Interviewer: The target is a Knr4/Smi1-like domain-containing protein from Flavobacterium: MRKLTLSDRFLPHQFIRIENEIGIKIPHTIRDFISEYADLSVKENKFINNDGKLFEISQFITYRMMYDFIKEFKEEGLGKKLPFAIDNGGWVFCISFDEESMDKILLYEMEMEWKAKNDTFEFVANNFEDFINGLQEKTI

The starting design is a 66-residue minibinder: MLTKKEKLHLGSILANRFVKNNRDPETARKIIDLLAEVMGEKKARKYFKKQTKRFYKLRGLPFPEE

Where do they meet?

Designer: Binder helix 1 lies along target residues Asp87 to Trp91, while helix 3 reaches the target's Met65, Asp68, Glu72 and Met110. All structures and binding changes here are computed, not measured.

Interviewer: The first trial is Lys4Tyr/Lys5Met/Lys46Phe. Only Lys5 has steady contacts, touching target Trp91 and forming salt bridges with Glu109 and Glu122. Which way does binding move?

Designer: Downward, in the prediction, so the start remains the working design. No reliable bound arrangement emerges. Losing those salt bridges is a plausible cause, though three swaps share the result.

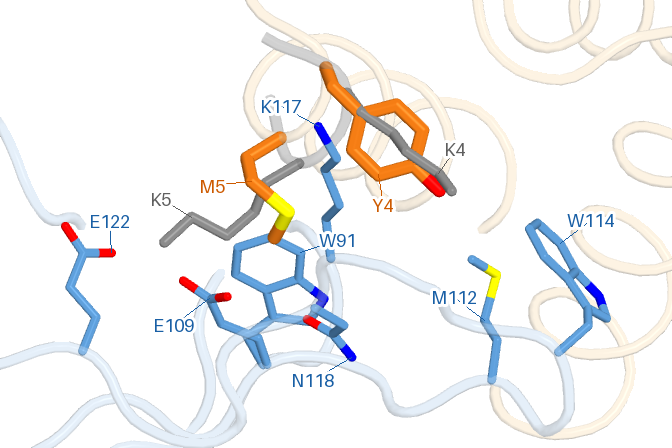
Lys5Met/Lys4Tyr near target Trp91, Glu109 and Glu122, with old side chains gray, new ones orange and target residues blue. Only one of the repeated predictions is pictured each time, with dashes for its possible hydrogen bonds; the text goes by what most predictions agree on, which may be fewer bonds.

Interviewer: In Leu8Asp/Tyr47His/Arg54Trp, Leu8 has no steady partner, Tyr47 grazes target Glu111 and Met112, and Arg54 meets target Glu72 and Met110. Stronger, weaker or unchanged?

Designer: Predicted binding is about unchanged, so the swaps are dropped. Asp8 reaches target Glu111 and Met112, and Trp54 covers target Phe69, Gly90, Met110 and Met112. New packing may offset the lost Glu72 salt bridge.

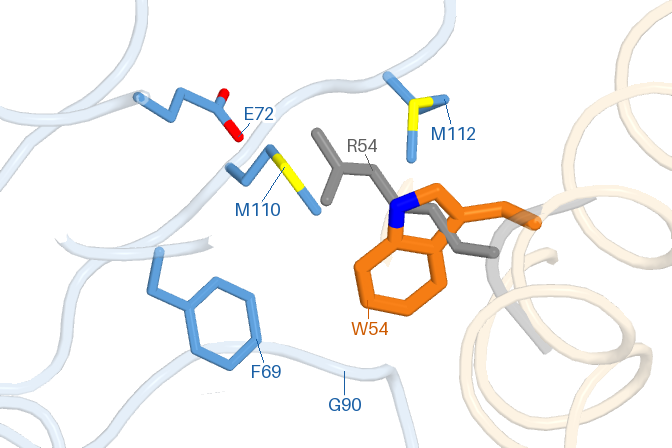
Arg54Trp with target Phe69, Glu72, Met110 and Met112.

Interviewer: Leu8Tyr/Ser12Met/Lys57Glu alters a serine hydrogen-bonded to target Gly89's backbone and a lysine paired with target Asp68. Improvement or regression?

Designer: Neither; it is modelled on par and set aside. Tyr8 nestles among target Trp91, Glu111, Met112 and Trp114, perhaps compensating for the loss of both polar links.

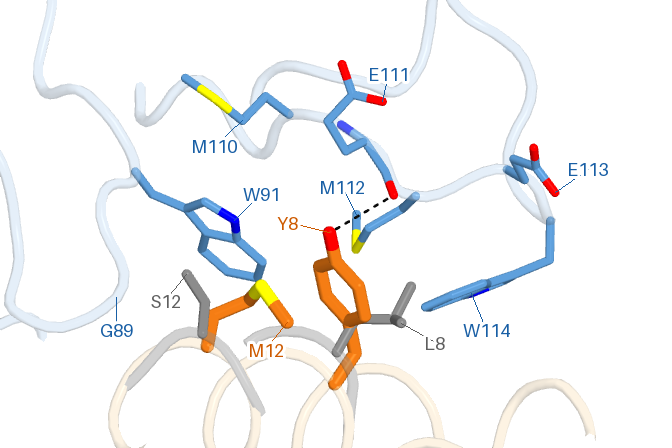
Leu8Tyr/Ser12Met with target Gly89, Trp91, Met112 and Trp114.

Interviewer: Ile13 rests on target Asn88 and Gly89, while Leu14 has no steady contact. Does Ile13Val/Leu14Ala make the binder less effective?

Designer: No, about equally effective by prediction, and it is not kept. Val13 retains only Asn88, suggesting its Gly89 contact is dispensable.

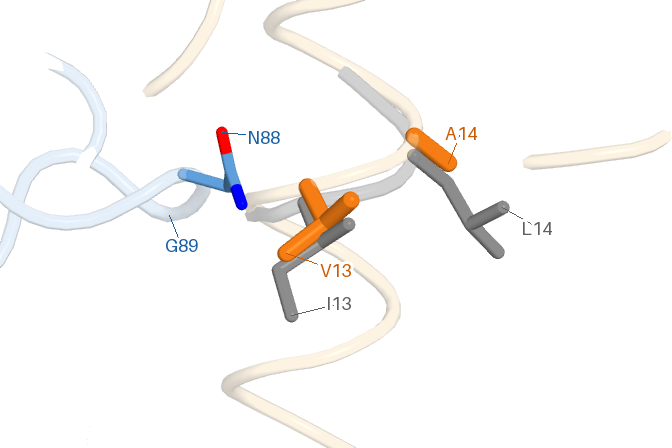
Ile13Val/Leu14Ala with target Asn88 and Gly89.

Interviewer: In Lys42Glu/Gln51Met/Leu61Lys, only Gln51 reaches the target, brushing Gly89. Does binding go up or down?

Designer: There is no clear computed shift, so the start stays. Met51 settles against target Met110, while binder Ser12 loses its hydrogen bond to Gly89. These may cancel.

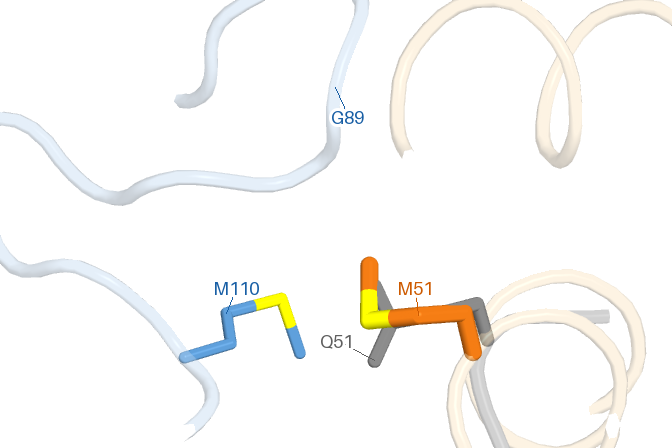
Gln51Met with target Gly89 and Met110.

Interviewer: Leu8Ile/Ile13Val/Gln51Met combines the earlier swaps beside target Asn88 and Gly89 with one at the unengaged Leu8. Stronger, weaker or unchanged?

Designer: A stronger predicted binder, which becomes the working design. Ile8 grazes target Trp91, Val13 holds Asn88 and Met51 meets Met110. Binder Ser12 and Tyr47 now hydrogen-bond to Trp91, and Lys50 touches target Met112. The combination may seat both helices better, but no single swap can claim the gain.

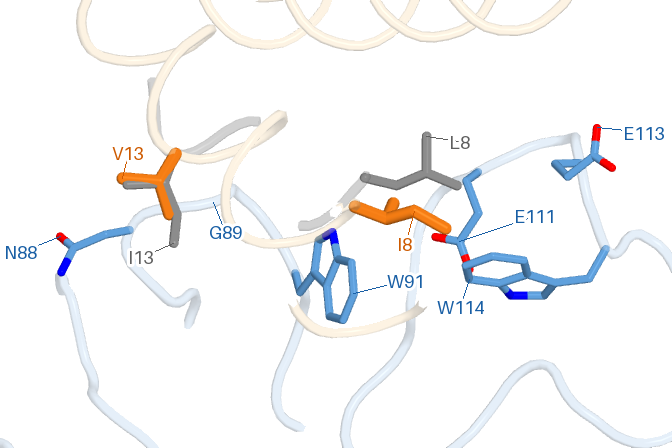
Ile13Val/Leu8Ile with target Asn88, Gly89 and Trp91.

Interviewer: Val13His/Met39Lys replaces that valine against target Asn88 and a helix 2 methionine with no steady partner. Improvement or regression?

Designer: A predicted regression, so it is discarded. His13 keeps Asn88 and Lys39 bonds to target Glu111's backbone, but both hydrogen bonds to Trp91 disappear and binder Lys5 nears the like-charged target Lys53. The binder seems to shift unfavorably.

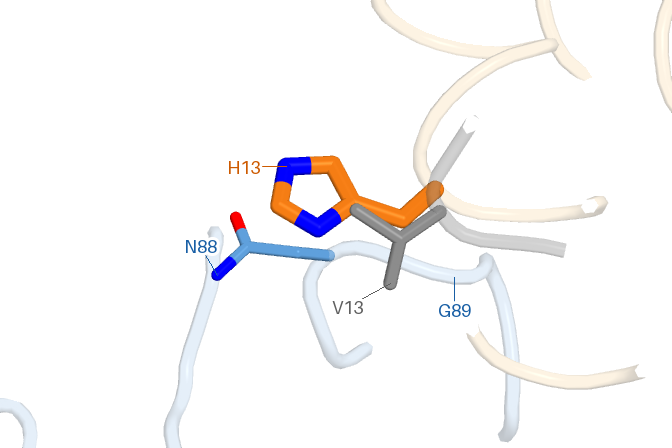
Val13His with target Asn88 and Gly89.

Interviewer: Ser12 touches target Gly89 and bonds to Trp91, beside Val13 on Asn88. Is Ser12His/Val13Asn less effective?

Designer: Yes, less effective as modelled, and the working design stands. Both new side chains bond to Gly89's backbone, yet the Trp91 hydrogen bonds vanish again. New polar contacts apparently need not repay those they displace.

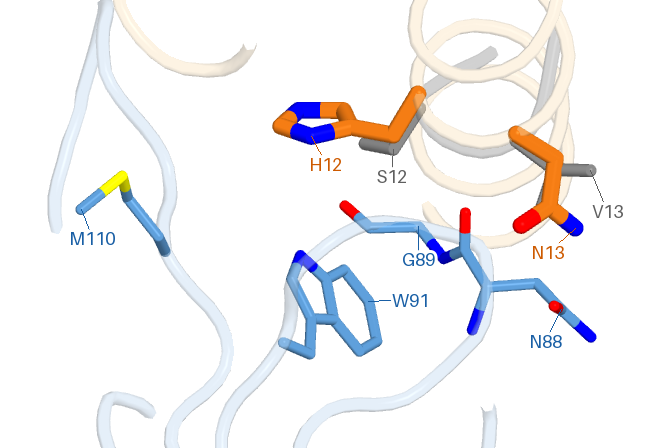
Ser12His/Val13Asn with target Asn88, Gly89 and Trp91.

Interviewer: Arg59Ile changes a helix 3 residue with no lasting target contact. Which direction does binding take?

Designer: Essentially none is predicted, and the swap is dropped. Ile59 also stays off the target, which probably explains it.

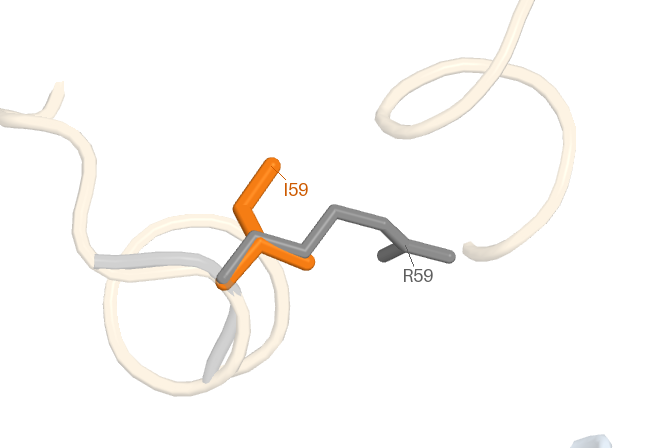
Arg59Ile, with no target residue close enough to draw.

Interviewer: Lys43, on the same helix, also lacks a steady partner. Is Lys43Glu stronger, weaker or unchanged?

Designer: About unchanged in the computation, and not adopted. Glu43 lies against target Trp114 but near the negative Glu113, so packing and repulsion may balance.

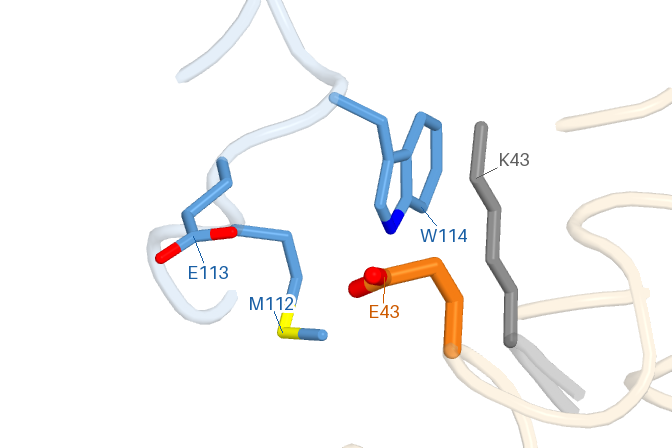
Lys43Glu with target Met112, Glu113 and Trp114.

Interviewer: His9, in helix 1, hydrogen-bonds to target Asp87 and leans on Trp91. Is His9Lys an improvement or a regression?

Designer: A modelled regression, so histidine stays. Lys9 forms a salt bridge with Asp87 and touches Gly89 and Trp91, but binder Ser12 loses its Trp91 bond. The compact ring may supply a geometry that a flexible, charged chain cannot.

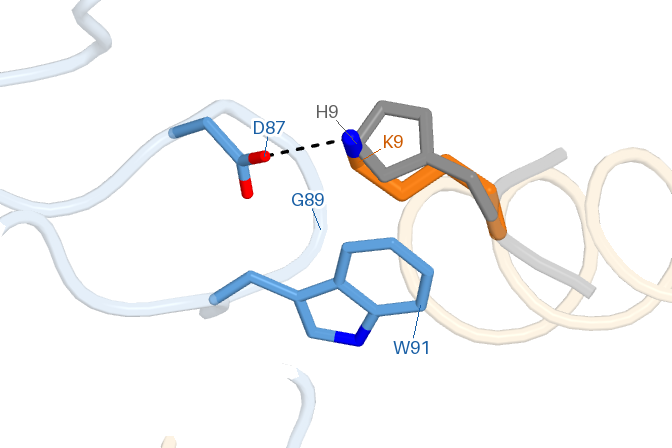
His9Lys with target Asp87, Gly89 and Trp91.

Interviewer: Phe18 makes no steady target contact, and Leu58 sits against target Met65. Does Phe18Trp/Leu58Val make the binder less effective?

Designer: No, it is predicted to be more effective and becomes the working design. Trp18 stays off the target, Val58 meets target Ile86, and binder Met51 and Arg54 gain contacts with target Gly90. A shorter side chain may let helix 3 settle closer, though Trp18 could contribute indirectly.

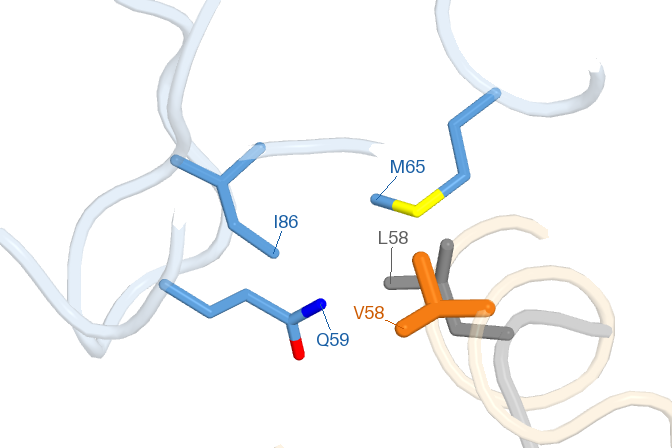
Leu58Val with target Gln59, Met65 and Ile86.

Interviewer: Arg17Tyr changes a helix 1 residue without a steady partner. Does binding rise or fall?

Designer: Expected binding stays about level, so Arg17 remains. Tyr17 finds no partner either. Binder Tyr47 gains a hydrogen bond to target Glu109, without evident benefit.

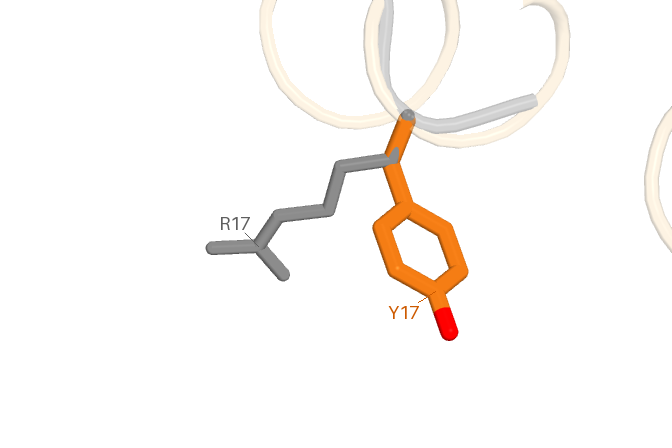
Arg17Tyr, with no target residue near enough to show.

Interviewer: Lys50 lies across target Met110 and Met112 and bonds to Glu111's backbone. Where does Lys50Tyr belong: stronger, weaker or unchanged?

Designer: Far weaker in the prediction, and it is rejected. Tyr50 keeps both methionine contacts but trades the backbone bond for one to target Glu72. That bond, and a positive charge beside this acidic loop, probably matter.

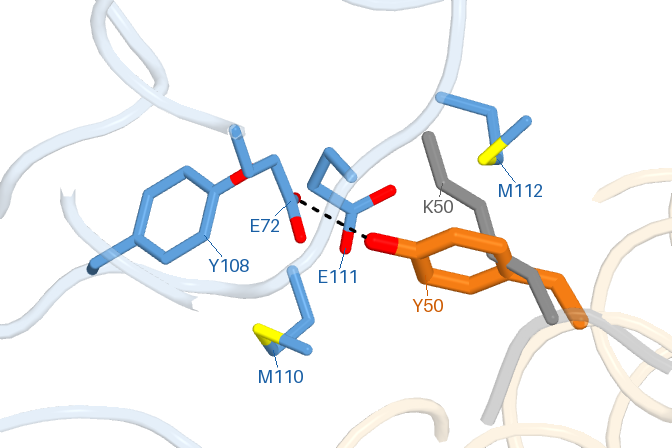
Lys50Tyr with target Glu72, Met110, Glu111 and Met112.

Interviewer: Phe55, in helix 3, presses against target Gly89 and Gly90. Is Phe55Leu an improvement or a regression?

Designer: A large predicted improvement, and it joins the working design. Leu55 only skims the glycines, while binder Ser12 gains packing against target Trp91 and Tyr47 moves its hydrogen bond from Trp91 to target Glu109. The bulky ring may have propped the surfaces apart, although the contacts hardly explain so large a gain.

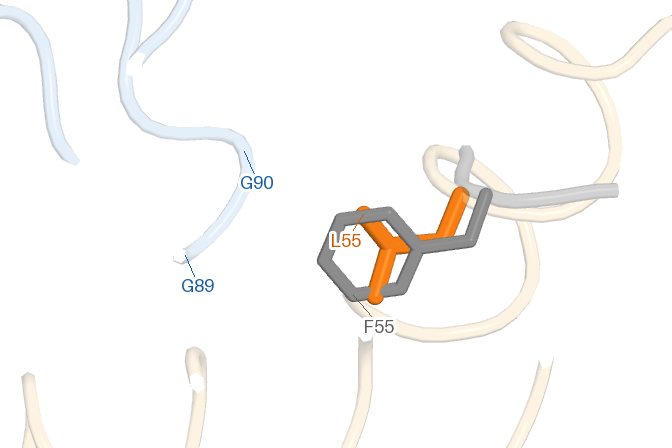
Phe55Leu with target Gly89 and Gly90.

Interviewer: His9 still meets target Asp87 and Trp91, and Val13 meets Asn88. Is His9Asn/Val13Glu less effective?

Designer: Yes, far less by prediction, so it is dropped. There is no dependable bound structure to inspect. Losing the ring or placing an acid near Asp87 could each be responsible.

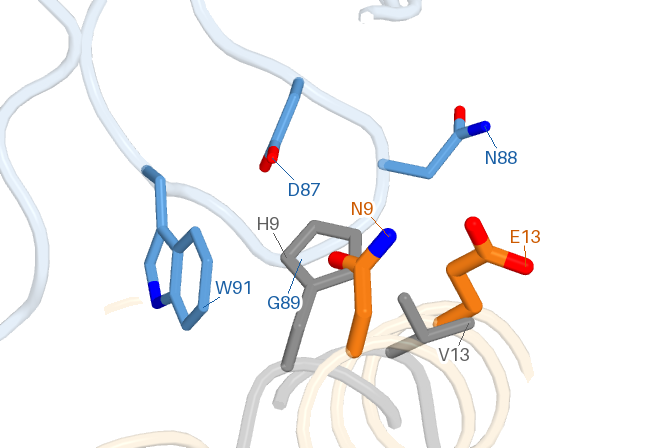
His9Asn/Val13Glu with target Asp87, Asn88, Gly89 and Trp91.

Interviewer: Which design comes out best overall?

Designer: The one carrying Leu8Ile/Ile13Val/Phe18Trp/Gln51Met/Phe55Leu/Leu58Val, with a confidently modelled interface and far better predicted binding than the start: MLTKKEKIHLGSVLANRWVKNNRDPETARKIIDLLAEVMGEKKARKYFKKMTKRLYKVRGLPFPEE

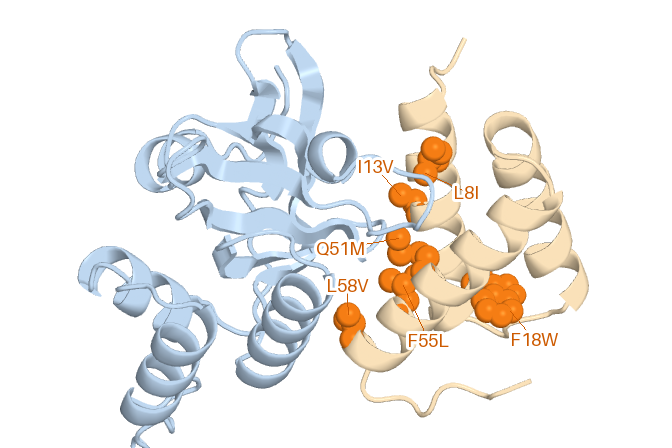
The final complex, with the target pale blue, the binder pale orange and side chains that differ from the start as orange spheres.

Interviewer: What does this target want from a binder?

Designer: On helix 1, the predictions favor histidine at 9 against target Asp87 and Trp91, a small serine at 12 bonding to Trp91, and a modest nonpolar residue at 13 beside Asn88. Binder Lys5 pairs with target Glu109, and Asn16 bonds to Asn88's backbone.

On helix 3, they favor lysine at 50 against the target's Met110 to Met112 loop, and leucine over phenylalanine at 55, facing the glycines. Binder Tyr47 and Met51 cover target Met110, and Val58 ends up against target Met65, though the swaps at 51 and 58 were only tried alongside others. Binder Lys46, Arg54 and Lys57 pair with target Glu113, Glu72 and Asp68, respectively.

The predictions argue against replacing His9 or Lys50 and, less certainly, against removing Lys5 or putting polar residues at 13. They favor preserving these anchors and limiting bulk over the target's glycines, rather than simply adding contacts.